User: The target is a cadherin domain of human protocadherin alpha-7: DRTLYTVKLPENVSIGTLVIHPNASDLDEGLNGDIIYSFSSDVSPDIKSKFHMDPLSGAITVIGHMDFEESRAHKIPVEAVDKGFPPLAGHCTVLVEVVDVNDNAPQL

My starting antibody Fv is: VH: EVKLHQSGAELVNPGASVKISCKAPGYLFSYSFMEWVKQRPGHGLEWIGEIVPRFDYTNYNEKFKDKATFTADTSSNTAYMQLSSLTSDDSAVYYCAKATYEYWGQGTTVTVSS VL: DIELTQSPSSMYASLGERVTITCKASQDASNKVNWFQQKPGKSPKTLIYHASKLADGVPSRFSGSGSGQDYSLIISSLEFEDMGIYYCLQWSVLSDTFGGGTKLELK

Here is the predicted structure of the unmutated complex.
Amino acid sequence: DRTLYTVKLPENVSIGTLVIHPNASDLDEGLNGDIIYSFSSDVSPDIKSKFHMDPLSGAITVIGHMDFEESRAHKIPVEAVDKGFPPLAGHCTVLVEVVDVNDNAPQL
Amino acid sequence: EVKLHQSGAELVNPGASVKISCKAPGYLFSYSFMEWVKQRPGHGLEWIGEIVPRFDYTNYNEKFKDKATFTADTSSNTAYMQLSSLTSDDSAVYYCAKATYEYWGQGTTVTVSS
Amino acid sequence: DIELTQSPSSMYASLGERVTITCKASQDASNKVNWFQQKPGKSPKTLIYHASKLADGVPSRFSGSGSGQDYSLIISSLEFEDMGIYYCLQWSVLSDTFGGGTKLELK
């Protein structure tokens, strides 16, 4: 069973903004060693251009500009491996919803 | 039965480079750490570093940071260690290991000629 | 880095004798310690992982114990085939370290 996180970011979000910390305890497997985190190997170049994942902490940060008109959501599959024996892996998905900053003015 | 298979022995000149391969079963290759270990004659075991092939994650012992480079080819389930600027101190048997050292390669002897 | 001090560096023991080899870590290794046996011309063979867990196919006369900074490999009754060099290893901090080794020879 994979854990799904949903995070909302405004399209004008600053570079370097923390998106989320996936927690090793929230992964689908009881990990028993030192943990290394990564985006799944088949993640799109678009994800890699907009997000960075720190392999030691698991923190995901913004490194590229968000554009609501370009894409409303980014699906980020995340993996973790444990340097224990037996070797174990965990998985989760981070769904980033991009929010329109200059949406409709109030109607009167 | 799990077996790691390393490339054969190398005799090389000082200042040259050598590339050692280590092949693992596919189910084991991508999701576990591969460790690289050096053993000189009359010396113990020395950790060089590690790679997680699926993540392209590498981590080097500081002593070997300018000596060794790890790569992997997930399509062939093969990891590589390149040793550069070889000297006589690099003459050793080199091992790969996986799954927290549960599985070891047979070793690759590198001899740097004088 | 965590340093491992392995003791003794060499020893002689008789068949049937209980043998203990120790490994002291410079800081808490959190039971992330493995033990290996190496025969001349062969790769290391894992005996114990995670301080106390016997690897598959390893005779039950081998056992591991310890926690924190102090770990031991025990051979309850030495057999002829147990001669070789023994190593401890820690993998606690993503910077693995081997002990210096213990050469075990028959008396």
């Amino acid at each position: 069973d994979r854990t799904l996180y949903t995070v909302k970011l405004p399209e004008n979000v600053s570079i370097g903004t923390l998106v989320i910390h996936p927690n090793a305890s929230d992964l689908d497997e009881g990990l028993n060693g030192d943990i290394i985190y990564s985006f799944s190997s088949d993640v799109s170049p678009d994800i890699k251009s907009k997000f960075h994942m720190d392999p030691l902490s698991g923190a995901i940060t913004v490194i590229g500009h968000m554009d609501f008109e370009e894409s409303r959501a980014h699906k980020i599959p995340v993996e973790a491996v444990d340097k224990g024996f037996p070797p174990l892996a965990g998985h989760c998905t981070v769904l980033v919803e991009v929010v329109d900053v200059n949406d409709n003015a109030p109607q009167l | 039965e799990v077996k790691l298979h390393q490339s054969g022995a190398e005799l090389v000149n000082p200042g040259a480079s050598v590339k050692i391969s280590c092949k693992a079963p596919g189910y084991l290759f991508s999701y576990s750490f591969m460790e690289w270990v050096k053993q000189r004659p009359g010396h113990g075991l020395e950790w060089i570093g590690e790679i997680v092939p699926r993540f392209d994650y590498t981590n080097y012992n500081e002593k070997f940071k300018d000596k060794a480079t790890f790569t992997a080819d997930t399509s062939s389930n093969t990891a590589y260690m390149q040793l550069s600027s070889l000297t006589s101190d690099d003459s050793a048997v080199y091992y790969c290991a996986k799954a927290t050292y549960e599985y070891w390669g047979q070793g690759t002897t590198v001899t740097v000629s004088s | 880095d965590i340093e491992l001090t392995q003791s003794p560096s060499s020893m002689y023991a008789s068949l049937g004798e209980r043998v203990t080899i120790t490994c002291k870590a410079s800081q808490d290794a959190s039971n992330k310690v493995n033990w290996f046996q190496q025969k001349p011309g062969k790769s290391p063979k894992t005996l114990i992982y995670h301080a106390s867990k016997l690897a598959d196919g390893v005779p039950s006369r081998f056992s591991g114990s310890g926690s924190g900074q102090d770990y031991s490999l025990i051979i309850s009754s030495l057999e002829f085939e147990d001669m070789g060099i023994y190593y401890c290893l820690q993998w606690s901090v993503l910077s693995d370290t081997f002990g210096g080794g213990t050469k075990l020879e028959l008396k």

Where does it sit?

Model: Across strands bearing target I36, S38, E79 and V81, and loops bearing D34, K83, F85 and P87. Every structure and effect here comes from a model's assessment of the interface, not from measurement. Binder residues are marked HC (heavy chain) or LC (light chain) and numbered sequentially along each; unmarked residues are the target's.

User: Does HC T100→Y with LC S92→T strengthen predicted binding?

Model: HC T100 hydrogen-bonds to the backbone of K83 and G84, while LC S92 grazes D34. No, predicted binding weakens sharply. The mutant has no reliable pose, perhaps because tyrosine cannot fit where threonine's short hydroxyl meets the loop.

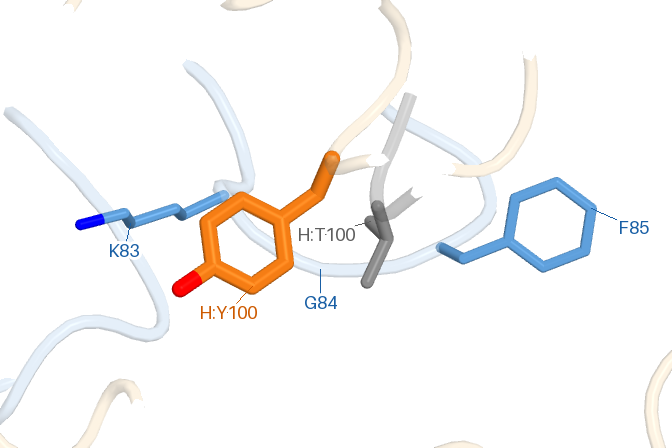
HC T100→Y beside K83, G84 and F85, with the old side chain gray, the new one orange and target residues blue. Throughout, dashed lines are the polar contacts of just the one model drawn; the discussion ignores those that don't recur across predictions.

User: Would HC V52→Y with LC L94→G be expected to raise or lower binding?

Model: HC V52 rests on V81; LC L94 contacts D34 and I36, its backbone hydrogen-bonding to D34. Lower it greatly, by the prediction. No clear placement emerges. Tyrosine may crowd the strand, or glycine may loosen the LC loop.

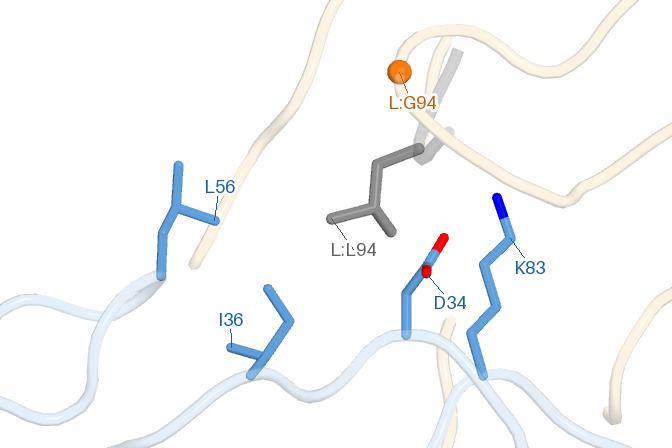
LC L94→G, overlaid on the parent's pose, near D34, I36, L56 and K83.

User: Give me a call on HC E35→Y with LC Y49→V: keep, cut, or indifferent?

Model: HC E35 forms a salt bridge with K83, and LC Y49 lies against F85. Cut; predicted binding worsens. The pose is uncertain, but a bulky neutral ring plausibly suits that lysine less than a carboxylate does.

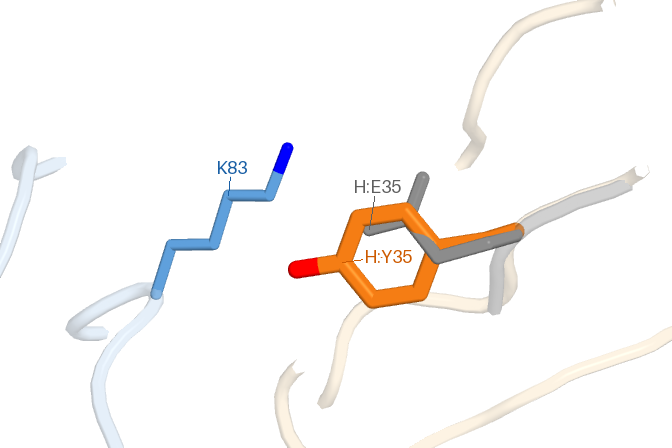
HC E35→Y, overlaid on the parent's pose, near K83.

User: Does HC Y57→W with LC Y49→L give stronger modelled binding than the parent sequence?

Model: HC Y57, in CDR-H2, covers I36 and P55; framework LC Y49 meets F85. Yes, stronger binding is predicted, and this becomes the parent sequence. Both positions retain their partners, while F85 trades HC A99 and HC E102 for LC K53. The broader indole may cover its hydrophobic patch better, though either substitution could be responsible.

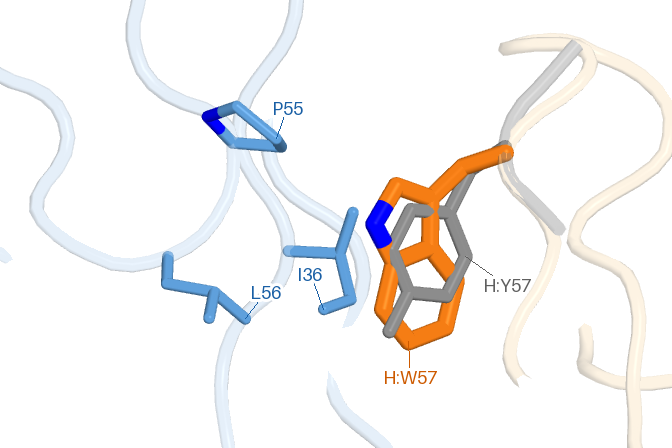
HC Y57→W beside I36, P55 and L56.

User: Which way would HC F33→W with HC E102→M be expected to move binding?

Model: HC F33 contacts I36, V81 and K83; HC E102 skims F85. Down, most likely. Tryptophan exchanges V81 for D82, and methionine settles against F85, which loses LC K53. LC L94 also leaves K83. These mixed changes don't clearly explain the decline.

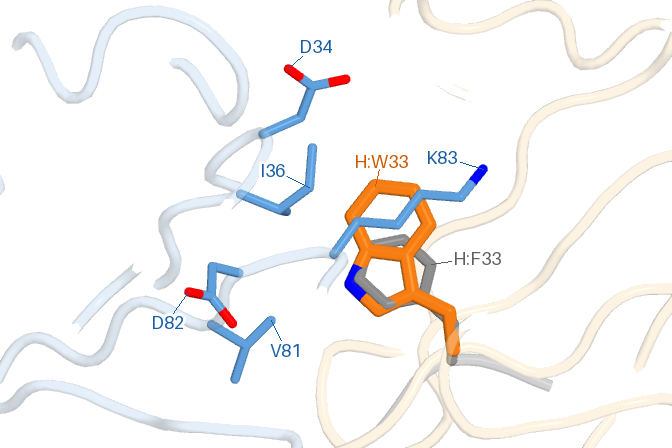
HC F33→W among I36, V81, D82 and K83.

User: Keep, cut, or indifferent on HC L28→S with LC L49→Y?

Model: HC L28 has no lasting contact, and LC L49 touches F85. Indifferent; predicted binding is about flat, so the parent sequence stays. The restored tyrosine also meets F85, suggesting that either residue serves and that HC W57 drives the earlier gain.

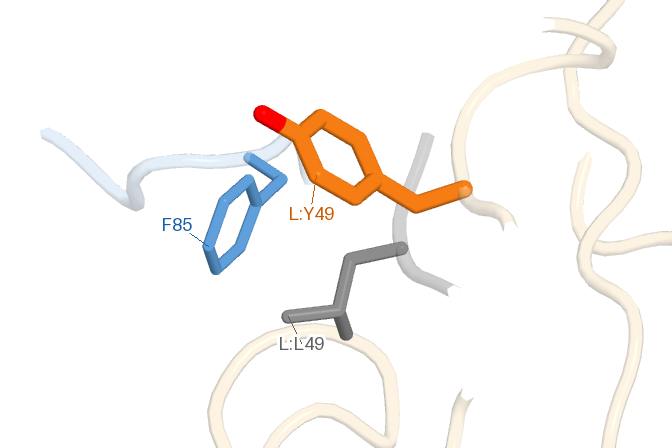
LC L49→Y beside F85.

User: Does HC F33→W with HC A99→N bring stronger predicted binding?

Model: HC F33 lies on I36, V81 and K83, while HC A99, in CDR-H3, hardly reaches P87. Yes, modelled binding strengthens, and both carry forward. Tryptophan contacts I36, D82 and K83, now hydrogen-bonding to the D82 backbone, and asparagine rests on P87. Those gains may outweigh the loss of HC E35's salt bridge. Since tryptophan also appears in a losing mutant, its companion seems to matter.

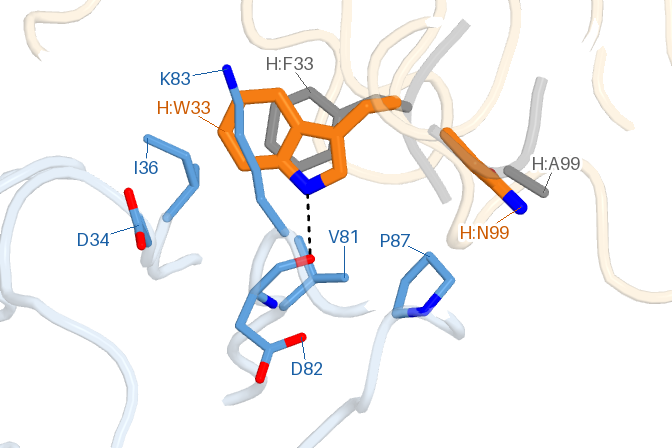
HC F33→W and HC A99→N with I36, V81, D82, K83 and P87.

User: Would HC D56→G, HC E102→M and LC S92→N together be expected to raise or lower binding?

Model: Of these, only HC E102 has a steady partner, F85. Lower it, and the predicted drop is large. Methionine keeps F85, asparagine brushes D34 and glycine makes no stable contact. HC W33 loses its hold on D82, which may contribute, as might glycine's added flexibility in CDR-H2.

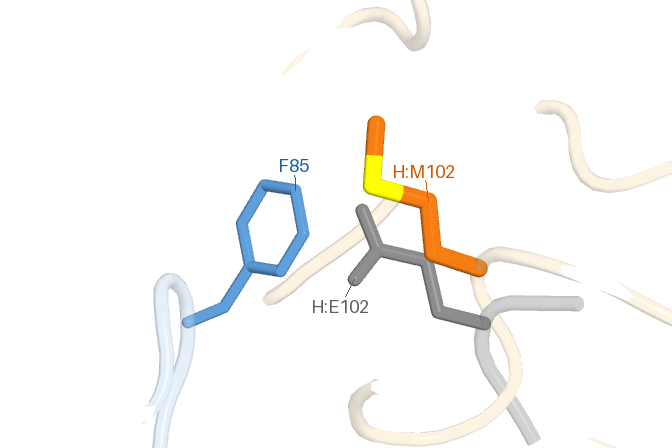
HC E102→M beside F85.

User: What's your call on HC V52→I, HC R54→T and LC W91→F?

Model: HC V52 grazes V81, HC R54 pairs with E79, and LC W91 contacts K83 and F85. Cut; predicted binding is far worse. With no dependable pose, I can only suspect the removed positive charge or the smaller ring.

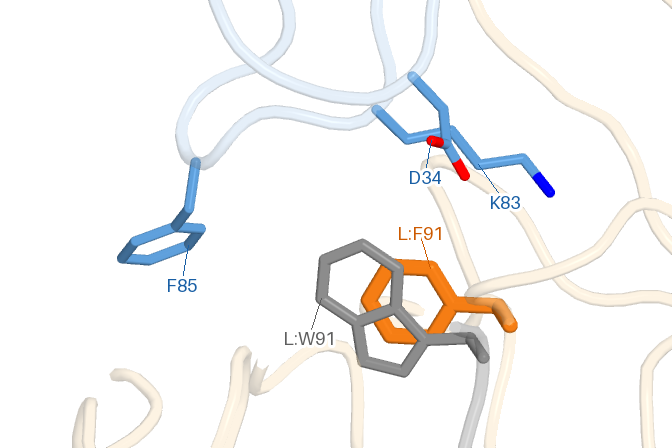
LC W91→F near D34, K83 and F85.

User: Does HC V52→I with HC E102→M improve on the parent sequence?

Model: The valine just reaches V81, and the glutamate lies along F85. No, computed binding weakens. Isoleucine meets I36, methionine retains F85 and K83 gains salt bridges, so contacts don't explain it. Every mutant with HC M102 has lost, casting suspicion on it without isolating it.

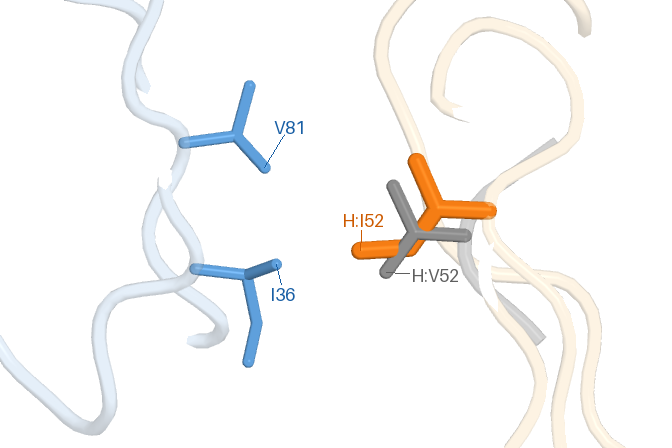
HC V52→I beside I36 and V81.

User: Should predicted binding rise or fall with HC R54→T and LC L49→A?

Model: HC R54 makes the E79 salt bridge, and LC L49 sits against F85. Expect a steep fall. Threonine finds no steady partner. Alanine still touches F85, but HC T100, LC H50 and LC W91 no longer do. Both the broken charge pair and the thinner packing could matter.

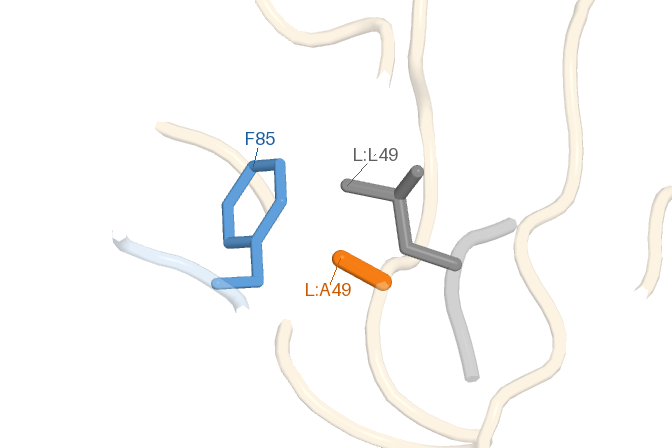
LC L49→A beside F85.

User: HC Y31→H with HC F55→Y: keep, cut, or indifferent?

Model: HC Y31 touches A89; HC F55 spans I36, Y37, S38, E79, A80 and V81. Cut; modelled binding worsens. Histidine only skims the surface, the new tyrosine hydrogen-bonds to E79 but leaves Y37, and HC W33 loses its D82 hydrogen bond. The added polar contact apparently fails to compensate.

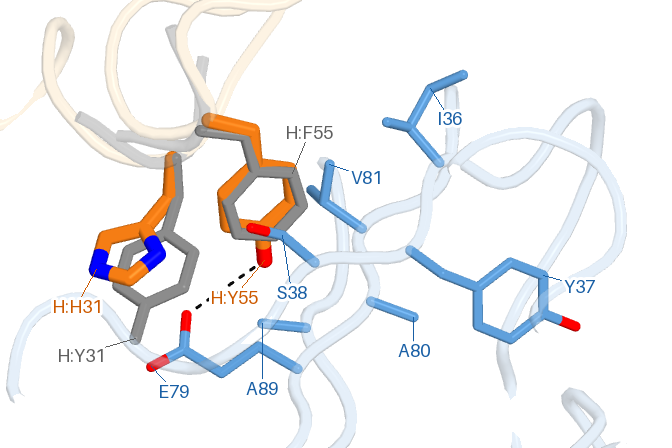
HC F55→Y and HC Y31→H with I36, Y37, S38, E79, V81 and A89.

User: Do HC V52→I, HC Y101→F and LC V93→N strengthen modelled binding?

Model: HC V52 brushes V81; the others have no stable contact. Yes, predicted binding strengthens, and all three join the parent sequence. Isoleucine bridges I36 and V81, asparagine grazes D34, phenylalanine stays unengaged, and HC W33 gains P87. Better hydrophobic filling is plausible, but this isoleucine also occurs in losing mutants and cannot take sole credit.

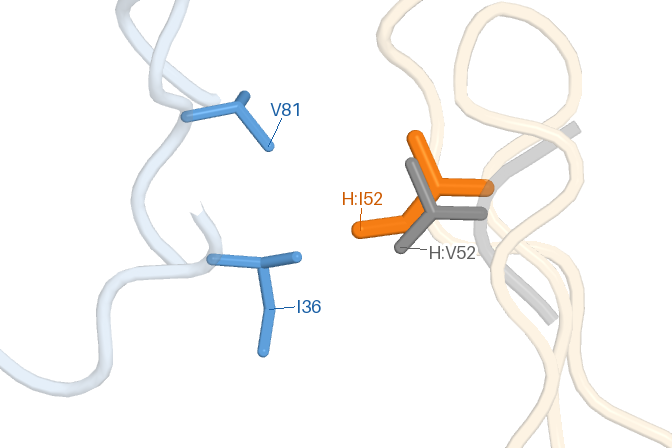
HC V52→I beside I36 and V81.

User: Would reverting HC W33→F and LC L49→Y be expected to raise or lower binding?

Model: HC W33 contacts I36, V81, K83 and P87 and hydrogen-bonds to the D82 backbone; LC L49 meets F85. Lower it, according to the prediction. Phenylalanine loses I36 and, lacking the indole NH, the hydrogen bond. Tyrosine retains F85, though several neighbours let go. Its earlier neutral showing points tentatively to the missing tryptophan.

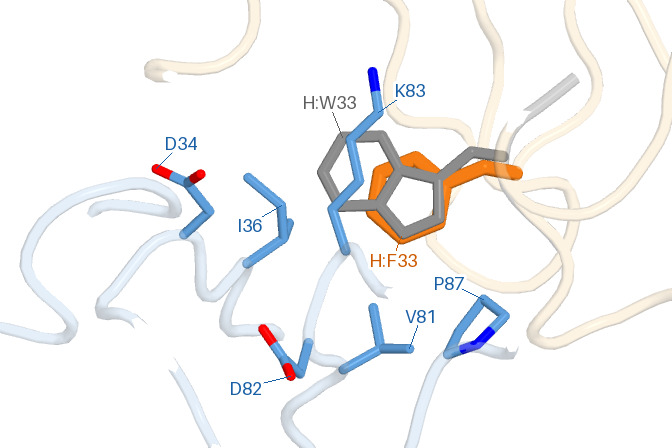
HC W33→F among I36, V81, D82, K83 and P87.

User: Give me a call on HC F55→V, HC N99→S and LC W91→Y.

Model: HC F55 spans the I36 and V81 strands, HC N99 touches P87, and LC W91 contacts K83 and F85. Cut; predicted binding drops sharply. Valine reaches only S38, serine skims F85 and P87, and tyrosine keeps only F85. HC Y31 also loses E79, V81 and H91. The smaller side chains probably leave the interface underfilled.

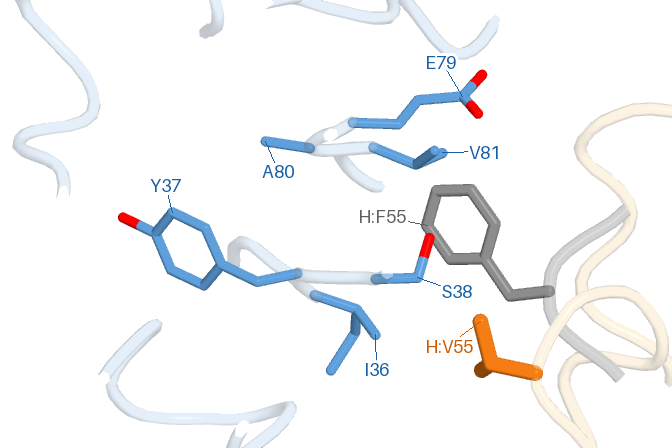
HC F55→V beside I36, Y37, S38, E79, A80 and V81.

User: Which design is best overall?

Model: The one carrying HC F33→W, HC V52→I, HC Y57→W, HC A99→N, HC Y101→F, LC Y49→L and LC V93→N. Its interface is confidently modelled, and its predicted binding far exceeds the start's.

Its sequence is: VH: EVKLHQSGAELVNPGASVKISCKAPGYLFSYSWMEWVKQRPGHGLEWIGEIIPRFDWTNYNEKFKDKATFTADTSSNTAYMQLSSLTSDDSAVYYCAKNTFEYWGQGTTVTVSS VL: DIELTQSPSSMYASLGERVTITCKASQDASNKVNWFQQKPGKSPKTLILHASKLADGVPSRFSGSGSGQDYSLIISSLEFEDMGIYYCLQWSNLSDTFGGGTKLELK

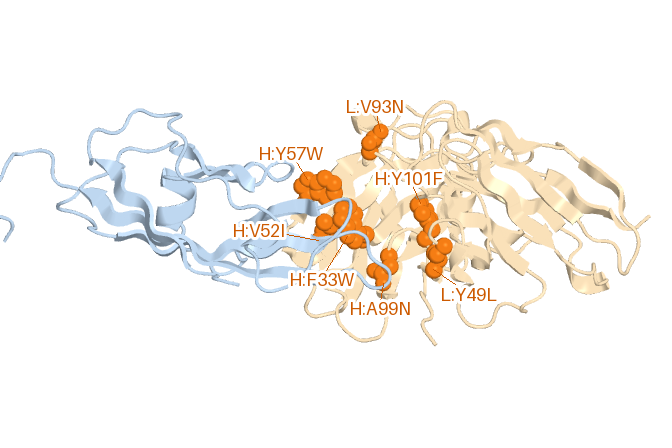
The final complex, with the target pale blue, the binder pale orange and substituted side chains as orange spheres.

User: What does this target want from a binder?

Model: The predictions favor broad hydrophobic cover over I36 and V81, from HC W33, HC I52, HC F55 and HC W57, with the HC W33 indole also donating a hydrogen bond to the D82 backbone. Around that core they favor complementary charges: HC R54 for E79, HC E50 for K83 and LC K32 for D34. HC Y31 adds hydrogen bonds to E79 and H91. The F85 loop is best met by compact HC T100, aromatic LC W91, leucine or tyrosine at LC 49, and HC N99 against P87.

Because substitutions come in groups, individual blame is tentative. Still, the predictions disfavor tyrosine at HC 35, 52 or 100, methionine at HC 102, glycine at HC 56 or LC 94, and shrinking HC R54, HC F55 or LC W91.